An antibody Fv against ferrous iron transport protein A

Target, ferrous iron transport protein A from Alphaproteobacteria: MQTSCISVKQLFELVNIEIRMNITQLSKGDIARITDVTGTDAVVCAKLREIGFAEGDEVEIMHYGPLGRKPICVRLNHTLIALRPIEAQNIEVELLGGL

Starting Fv: VH: QVQLVQSGAEVKKPGSSVKVSCKASGGTLDDYIIGWVRQAPGQGLEWVGSVDADDGERNYARKFQGRVTITADKSSNIAYMELTSLRFEDTAVYYCARFPDGLFEFPDGGEFVNDFVWGQGTTVTVSS VL: QSALTQPPSASGSPGQSVTISCTGTYNDDDRLDNVSWYQQHAGKVPKLMIFEVNIRPSGVPDRFSGSKSGNTASLTVSGLQAEDEADYYCSSGHGGTPVLVFGGGTKLTVL

Predicted structure:
Amino acid sequence: MQTSCISVKQLFELVNIEIRMNITQLSKGDIARITDVTGTDAVVCAKLREIGFAEGDEVEIMHYGPLGRKPICVRLNHTLIALRPIEAQNIEVELLGGL
Amino acid sequence: QVQLVQSGAEVKKPGSSVKVSCKASGGTLDDYIIGWVRQAPGQGLEWVGSVDADDGERNYARKFQGRVTITADKSSNIAYMELTSLRFEDTAVYYCARFPDGLFEFPDGGEFVNDFVWGQGTTVTVSS
Amino acid sequence: QSALTQPPSASGSPGQSVTISCTGTYNDDDRLDNVSWYQQHAGKVPKLMIFEVNIRPSGVPDRFSGSKSGNTASLTVSGLQAEDEADYYCSSGHGGTPVLVFGGGTKLTVL
């Protein structure tokens, strides 16, 4: 009997891949909650936290600029902030359903 | 008030090159993409390409790939477009334009005010 | 040879509304995405009037509005005024890249 052995760790990673999102993966009108501000560029992440991006806060995707999908204009606590995609990818979120 | 001031008109022979400058005055190129658009006499607008002033990333329209080089020099606040192997059909007015690309914070209900600025245009004439 | 199709001309009388269309093709390269509209008066530089289909930059009158349905975008100029006489160009971007494609332009005449 050769059964497929998927470890709990491997299953957890598959589920987590489907759950993990960042701002660049959202659509206009989506509302999401920030779960982490993290990435490889510590200077960018520090700037994002200084502006006010923090775990637990909500963001809404408002619109983009005229050149492709950048900048990404988001609403954060009654402030509109424009982000480059390379900045936005550092902001992990969970989708809240657009109400 | 931000202005983009372009270099003067050029008359060039076929096969030569032209380099047009675009200097920001009263503002900066930092945190912007600098785009280039041309317009042949009596014709419509045509996208040439762009450069991200912060990281130097360049994107060219397919028609110009291999003949155009677009750069930005943040220290002098000048962007450049160089077009090589000129042909008669390259005769046009060449505009630079500044498009937002950085972290901007503005009040709720605000917009990209004063962030969409065009240069006055540079006429390039290719004549033998 | 523009990738986006616009009528070559449009006209209206003062106070009327005029709608200018912009149609992409069903090819992936020419499909409408992030639509913008530019106004150009004769002898002047272009001015961005609408971006992201329907967003007006600050300083653009609210009588200019944009919309999109399927592969057709529209610019509507309501309450037409003499100063609206100009050439109008639509543009579309490719998602994620700063490359634009322009329409052939529409000459708007105010009668």
């Amino acid at each position: 009997m050769q059964t497929s052995c998927i470890s709990v760790k491997q299953l957890f990673e598959l589920v987590n891949i489907e759950i993990r999102m960042n701002i660049t993966q959202l659509s206009k009108g989506d509302i999401a909650r920030i779960t982490d501000v993290t990435g490889t560029d510590a200077v960018v992440c520090a700037k994002l936290r200084e502006i006010g991006f923090a775990e637990g806060d909500e963001v809404e995707i408002m619109h983009y600029g005229p050149l492709g999908r950048k900048p990404i204009c988001v609403r954060l606590n009654h402030t509109l902030i424009a982000l480059r995609p390379i900045e936005a990818q550092n902001i992990e979120v969970e989708l809240l359903g657009g109400l | 008030q931000v202005q983009l001031v372009q270099s003067g008109a050029e008359v060039k022979k076929p096969g030569s090159s032209v380099k047009v400058s675009c200097k920001a005055s009263g503002g900066t190129l930092d945190d912007y993409i600098i785009g280039w658009v041309r317009q042949a006499p009596g014709q419509g607008l045509e996208w040439v390409g762009s450069v991200d002033a912060d990281d130097g990333e360049r994107n060219y329209a397919r028609k110009f790939q291999g003949r155009v080089t677009i750069t930005a020099d943040k220290s002098s606040n000048i962007a450049y477009m160089e077009l090589t192997s000129l042909r008669f059909e390259d005769t046009a007015v060449y505009y630079c334009a500044r498009f937002p690309d950085g972290l901007f914070e503005f009040p709720d209900g605000g917009e990209f005010v004063n962030d969409f600025v065009w240069g006055q245009g540079t006429t390039v004439t290719v004549s033998s | 040879q523009s990738a986006l199709t616009q009528p070559p001309s449009a006209s209206g009388s003062p106070g009327q509304s005029v709608t200018i269309s912009c149609t992409g093709t069903y090819n992936d390269d020419d499909r409408l995405d992030n639509v913008s509209w530019y106004q150009q008066h004769a002898g002047k530089v272009p001015k961005l009037m609408i971006f992201e289909v329907n967003i007006r930059p600050s300083g653009v009158p609210d009588r200019f509005s944009g919309s999109k349905s399927g592969n057709t975008a529209s610019l509507t100029v309501s309450g037409l005024q003499a100063e609206d006489e100009a050439d109008y160009y639509c543009s579309s971007g490719h998602g994620g890249t700063p490359v634009l494609v322009f329409g052939g332009g529409t000459k708007l005449t105010v009668l």

The site takes in a target loop from Gly65 to Pro71, strand residues such as His63 and Thr79 to Leu83, the loop residue Arg84, and helical Ile51 and Glu87. Fv residues are marked VH or VL, and unmarked residues are the target's. Numbering runs sequentially along each chain. Every structure and binding outcome here comes from a model, and none has been measured. Each round is compared with the baseline, the best design up to that point.

Round 1, phenylalanine in place of VH Leu103, brings no real change in predicted affinity. This CDR-H3 leucine rests against Ile51, Leu83 and Glu87. The ring keeps those partners, reaches Lys47 and Leu48, and adds a backbone hydrogen bond with Ala82. Elsewhere, VH Asp101 loses a hydrogen bond to Arg84 and VL loses packing against Tyr64, which may cancel the benefit. The baseline stays.

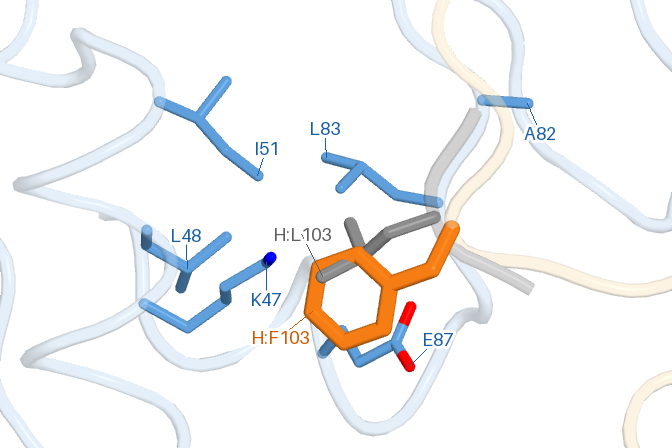
Phenylalanine in place of VH Leu103 near Lys47, Leu48, Ile51 and Glu87, with the old side chain gray, the new one orange and target residues blue. The close-ups each come from a single predicted structure, whose polar contacts are dashed; the text goes by what most predictions agree on, which may be fewer bonds.

Round 2 puts aspartate in place of VH Phe99 and arginine in place of VL Ser36, and modelled binding moves downward. The phenylalanine, in CDR-H3, lies against Pro66 and Leu67, while the CDR-L1 serine grazes Pro66. The variant cannot be placed reliably on the target. Both swaps bring charge to a nonpolar patch, a likely cause, though their effects cannot be separated. Neither is kept.

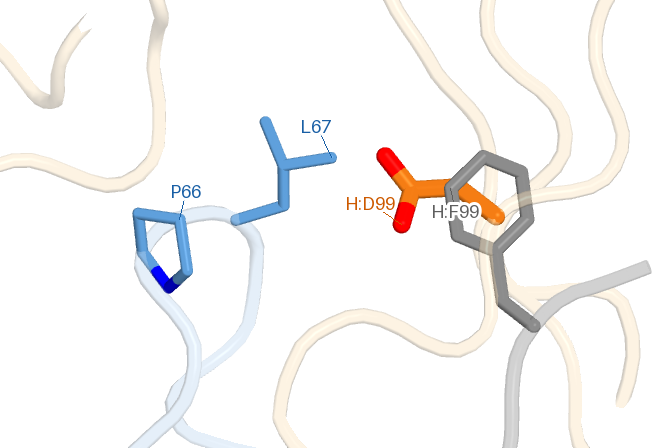
Aspartate in place of VH Phe99, with Pro66 and Leu67.

Round 3 has serine in place of VH Asp31, tyrosine in place of VH Leu103 and leucine in place of VH Phe112, and its predicted affinity comes out even. The CDR-H1 serine gives up a salt bridge with Arg84. The tyrosine trades the leucine's packing for a backbone hydrogen bond with Ala82, and VH Leu112 keeps His63 but lets go of Pro71 and Ala82. The contacts do not explain why these losses cost so little. The baseline is unchanged.

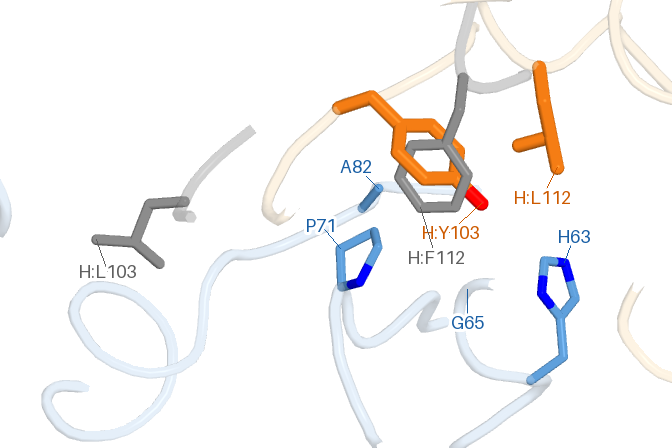
Tyrosine in place of VH Leu103 and leucine in place of VH Phe112 near His63, Pro71 and Ala82, with the old binder laid onto the new pose.

In round 4, with aspartate in place of VH Glu57 and threonine in place of VH Asp108, the computed change in binding is negligible. The old side chains only brush Lys70 and Leu80, respectively, and the new ones find no lasting partner. Both positions seem peripheral in this design, and the swaps are dropped.

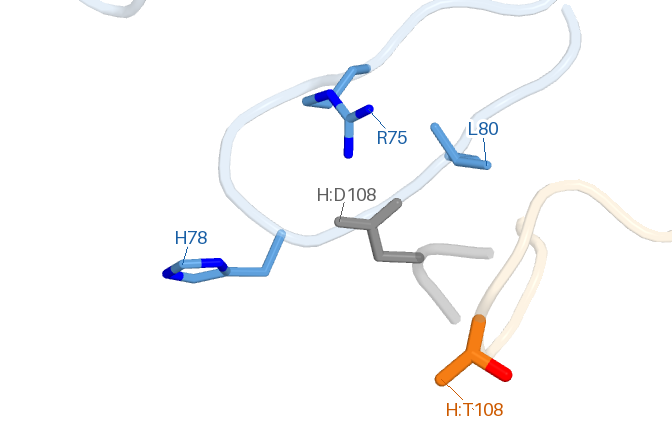
Threonine in place of VH Asp108, with Arg75, His78 and Leu80.

Round 5 combines glutamate in place of VH Gly102, serine in place of VL Glu52 and tyrosine in place of VL Gly95, and the variant is predicted to bind worse. VL Glu52, in CDR-L2, forms a salt bridge with Lys28 and a hydrogen bond to the Tyr64 backbone. Serine is uncharged and shorter. VH Gly102 sits near Ala82 to Arg84 and Glu87, where glutamate could be crowded or repelled, while VL Gly95 has no regular partner. With no dependable model of the complex, the cause stays open. All three are discarded.

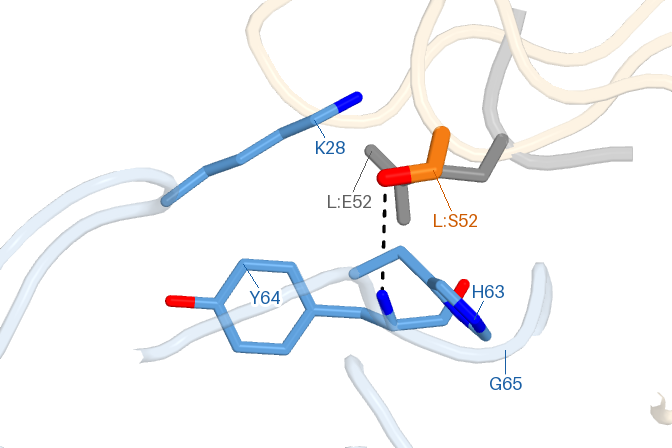
Serine in place of VL Glu52, with Lys28, His63, Tyr64 and Gly65.

Round 6 tests tyrosine in place of VH Leu103, tryptophan in place of VL Asn34 and valine in place of VL Phe51, and the result is a predicted loss against the baseline. No trustworthy binding arrangement emerges. The CDR-L1 asparagine hydrogen-bonds to the backbone of Gly65 and Gly68, a close fit that tryptophan could struggle to match. The framework phenylalanine covers His63 to Pro66, more than valine can span. Since the tyrosine is tolerated in round 3, the VL swaps are the likelier cause. None is retained.

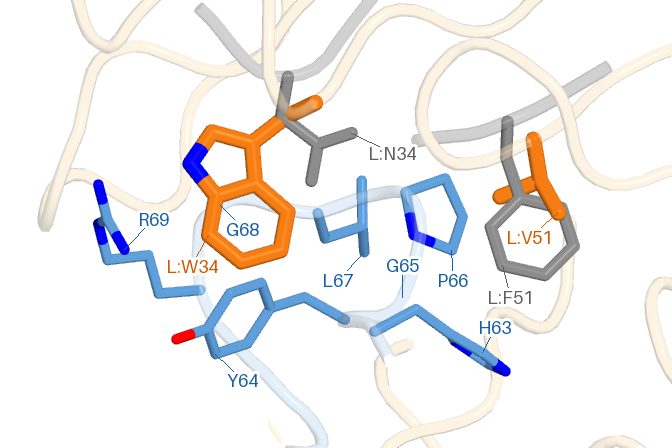
Tryptophan in place of VL Asn34 and valine in place of VL Phe51 beside His63 to Arg69, with the variant laid onto the earlier design's pose.

Round 7, asparagine in place of VH Pro107, leaves predicted affinity much as it was. The CDR-H3 proline skims Leu80, and the asparagine makes no consistent contact. VH Asp101 loses its salt bridge and hydrogen bond with Arg84 without evident cost, a hint that they contribute little. The proline stays.

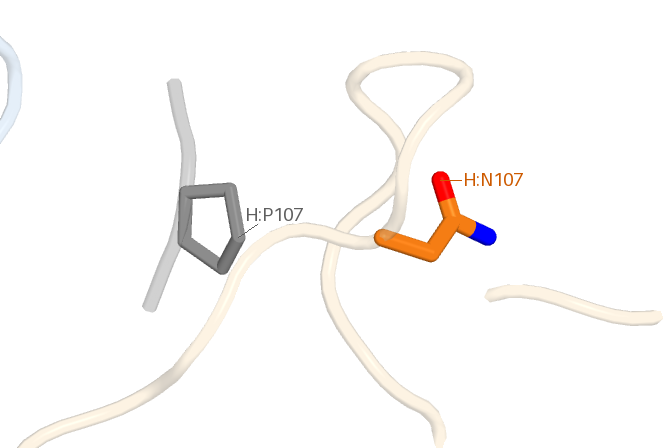
Asparagine in place of VH Pro107, with the old binder laid onto the new pose and no target residue near enough to draw.

In round 8, leucine in place of VH Phe104 moves modelled binding upward. The backbone hydrogen bond with Ala82 survives, although the ring's packing there is gone. Next door, VH Leu103 leaves Ile51 but gains hydrogen bonds with Ala82 and Glu87, and VH Asp52 forms a salt bridge with Arg84. The smaller side chain may let CDR-H3 settle better along the target strand. This variant becomes the baseline.

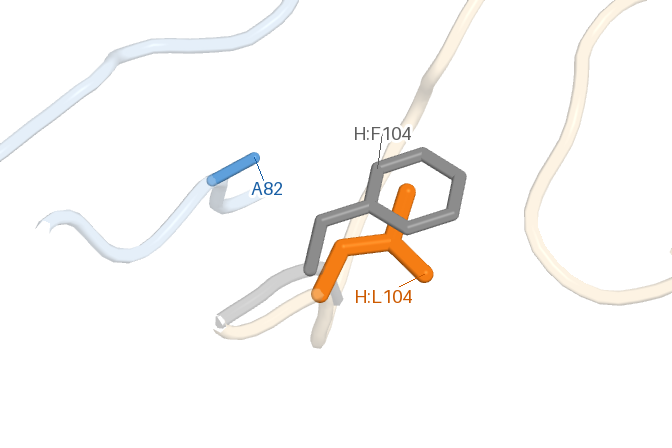
Leucine in place of VH Phe104, with Ala82.

Round 9, methionine in place of VH Phe116, comes out level in computed affinity. The ring at the end of CDR-H3 leans on Pro66, which methionine only grazes. A looser nonpolar contact seems to suffice here, but the swap is not adopted.

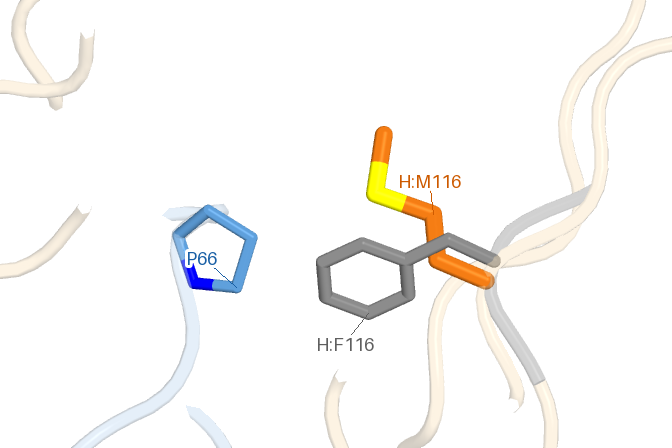
Methionine in place of VH Phe116, with Pro66.

For round 10, alanine in place of VH Asp101, the predicted change in binding is a large increase. In the baseline, this CDR-H3 aspartate lies against Arg84 but no longer forms a salt bridge. Alanine keeps the packing and adds a backbone hydrogen bond with Arg84, which also gains contacts with VH Asp30 and VH Asp52. A plausible reading is that the carboxylate was costly to shield from water and redundant among so many acidic neighbours. The alanine joins the baseline.

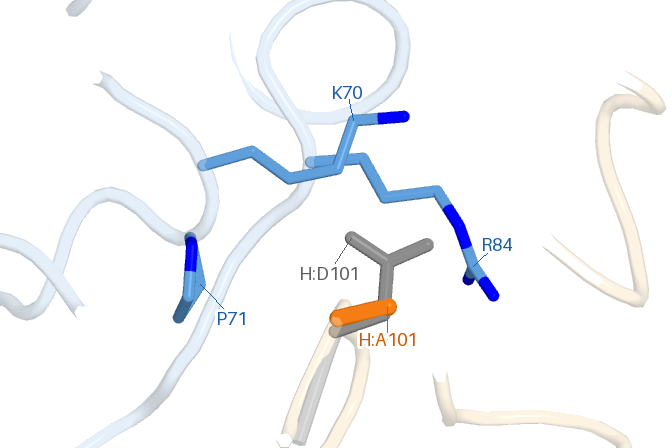
Alanine in place of VH Asp101, with Lys70, Pro71 and Arg84.

Round 11 puts tyrosine in place of VH Asp31, and the variant is expected to bind about as well as the baseline. By now the aspartate has only a glancing contact with Arg84, and the tyrosine merely brushes Arg84 and Lys47. At Arg84, a salt bridge from VH Asp54 appears as the hydrogen bond from VH Asp30 disappears. As in round 3, the charge at VH position 31 looks dispensable. The swap is set aside.

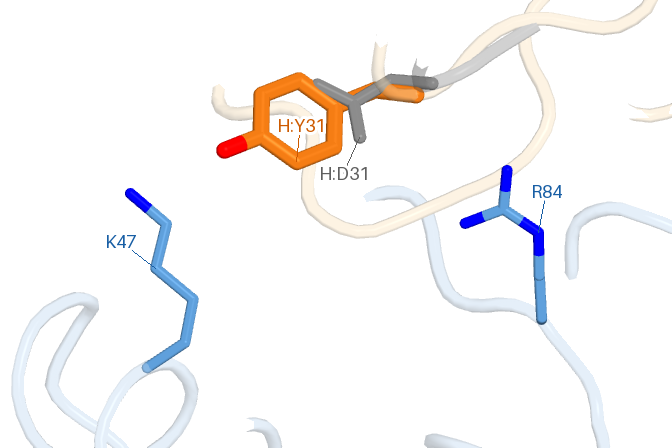
Tyrosine in place of VH Asp31, with Lys47 and Arg84.

Round 12 tests asparagine in place of VH Asp52 and glycine in place of VH Asp108, and the result is a large predicted loss. The CDR-H2 aspartate forms salt bridges with Lys70 and Arg84, which neutral asparagine cannot do. VH Asp108 now has a backbone hydrogen bond with His78, which glycine's flexibility could disturb. The model finds no convincing complex. Round 4 tolerates losing the acid at VH position 108, so the CDR-H2 charge is the stronger suspect, though it is not isolated. Both aspartates remain.

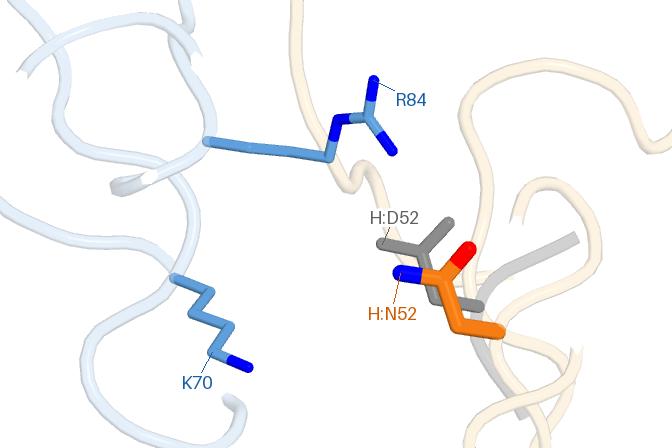
Asparagine in place of VH Asp52, with Lys70 and Arg84.

Round 13 brings leucine in place of VH Phe99, valine in place of VH Pro100 and leucine in place of VL Phe51, and predicted affinity falls. VH Leu99 still meets Pro66 and Leu67, and the valine, like the proline, makes only light contact around Pro71. VL Leu51 holds Gly65 and Pro66 but loses His63, and the bond between VH Asp108 and His78 also goes. Smaller side chains and a less rigid CDR-H3 could each contribute. The baseline stands.

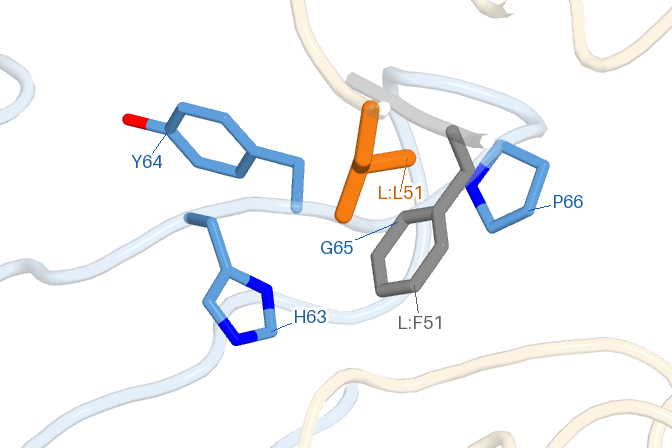
Leucine in place of VL Phe51, with His63 to Pro66.

In round 14, tryptophan in place of VH Glu105 and isoleucine in place of VH Gly109 move modelled binding upward. The glutamate lies against Ile51 in the baseline, while the tryptophan only skims Leu80 and Ile81. The isoleucine settles against His63 and Leu80, where glycine has no stable contact. VL Asn34 and VL Glu52 gain hydrogen bonds, although VH Ala101 loses its bond with Arg84. The new packing may help, as may removing a charge from nonpolar surroundings. Both CDR-H3 swaps are carried forward.

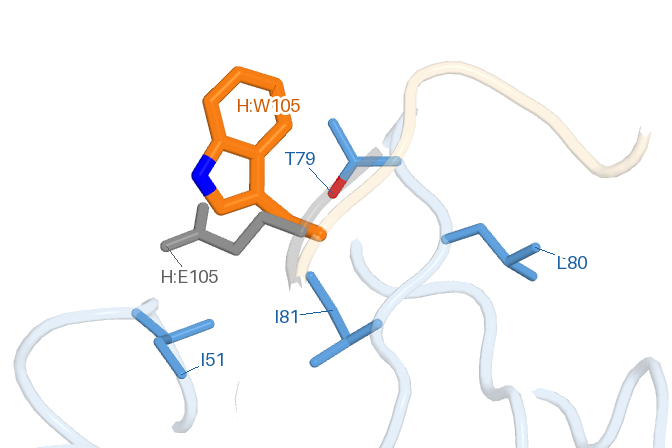
Tryptophan in place of VH Glu105, with Ile51, Thr79, Leu80 and Ile81.

Round 15 has glutamate in place of VH Asp54, isoleucine in place of VH Trp105 and tyrosine in place of VH Phe106, and its predicted affinity comes out ahead. The longer CDR-H2 acid lies along Arg84, which the aspartate only grazes. The isoleucine nestles against Ile51 and Ile81, apparently a closer fit than tryptophan, and the tyrosine preserves the backbone hydrogen bond with Leu80. VH Ala101 regains its bond with Arg84, and VL Asp33 forms a salt bridge with Arg69. No single swap can be credited, and all three enter the baseline.

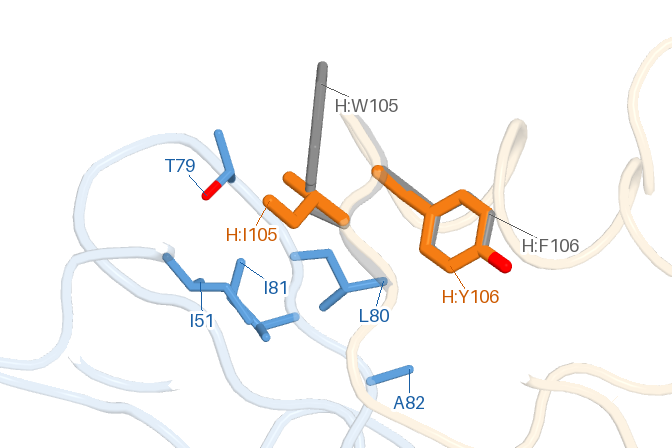
Isoleucine in place of VH Trp105 and tyrosine in place of VH Phe106, with Ile51 and Thr79 to Ala82.

For round 16, alanine in place of VL Gly96, the computed change in binding is essentially nil. The CDR-L3 glycine brushes Gly68, and alanine extends that faint contact to Arg69. There appears to be room for a methyl group but little for it to grip, and the glycine stays.

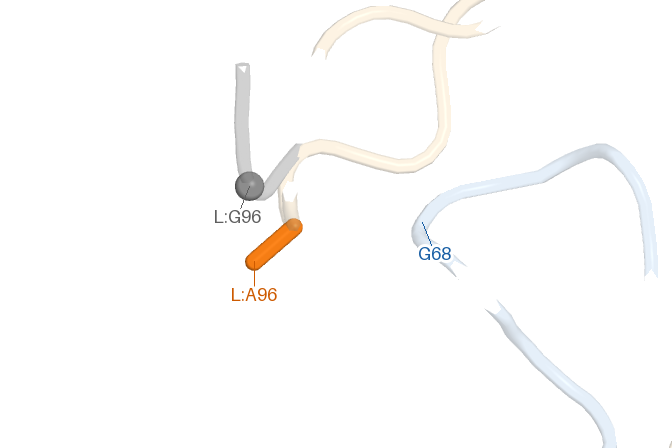
Alanine in place of VL Gly96, with Gly68.

Round 17 puts phenylalanine in place of VH Ile33, and the variant is predicted to bind about the same. Either CDR-H1 side chain rests against Leu67 and Lys70. With the ring present, VH Asp52 and VH Glu57 lose their salt bridges with Lys70, perhaps offsetting any benefit from its size. The isoleucine is retained.

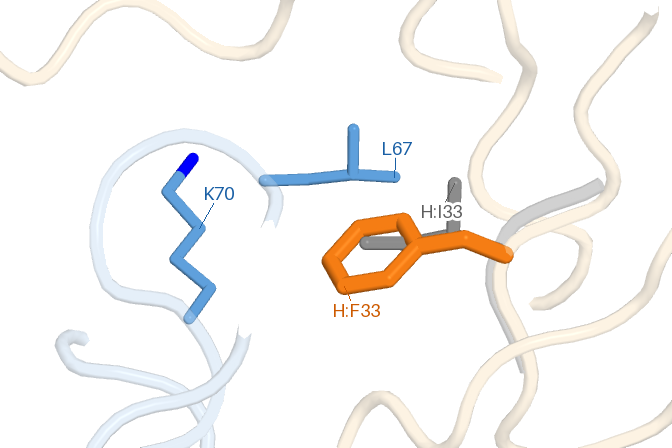
Phenylalanine in place of VH Ile33, with Leu67 and Lys70.

The best design overall is the round 15 variant, predicted to bind far better than the start, with a confidently modelled interface. It carries VH Glu54, Ala101, Leu104, Ile105, Tyr106 and Ile109, with VL unchanged.

Its sequence: VH: QVQLVQSGAEVKKPGSSVKVSCKASGGTLDDYIIGWVRQAPGQGLEWVGSVDAEDGERNYARKFQGRVTITADKSSNIAYMELTSLRFEDTAVYYCARFPAGLLIYPDIGEFVNDFVWGQGTTVTVSS VL: QSALTQPPSASGSPGQSVTISCTGTYNDDDRLDNVSWYQQHAGKVPKLMIFEVNIRPSGVPDRFSGSKSGNTASLTVSGLQAEDEADYYCSSGHGGTPVLVFGGGTKLTVL

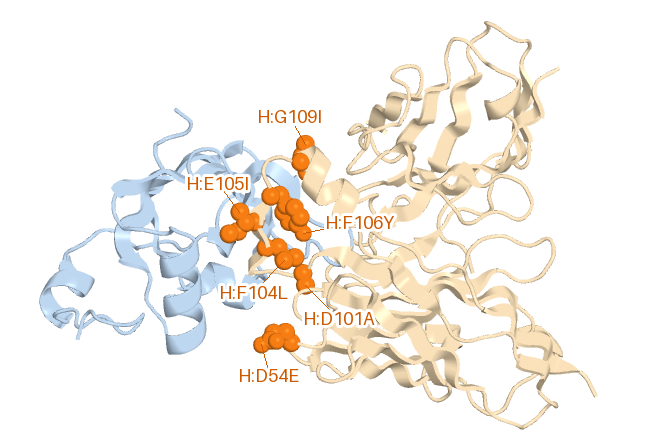
The whole final complex, with the target pale blue, the binder pale orange and side chains that differ from the start as orange spheres.

For this target, the predictions favor a CDR-H3 whose backbone hydrogen-bonds to Leu80, Ala82 and Arg84. The clearest evidence is for alanine over aspartate at VH 101 and leucine over phenylalanine at VH 104. With less certainty, they favor isoleucine at VH 105, facing Ile51 and Ile81, and at VH 109, facing His63 and Leu80. Extra bulk at VH 33 or VH 103 brings no predicted gain.

They also favor acids in CDR-H2 around Lys70 and Arg84, particularly VH Asp52, supported by VH Glu54, Asp55 and Glu57. Pro66 and Leu67 are best met by nonpolar residues, here VH Ile33, Trp47 and Phe99 and VL Phe51, Pro98 and Leu100. VL Asn34 supplies a compact hydrogen-bonding partner for that loop's backbone, while VL Asp33 and VL Glu52 answer Arg69 and Lys28.

The changes to avoid, each inferred from combined swaps, are adding charge beside Pro66 and Leu67, neutralizing VH Asp52 or VL Glu52, shrinking VL Phe51, and adding bulk at VH Gly102 or VL Asn34.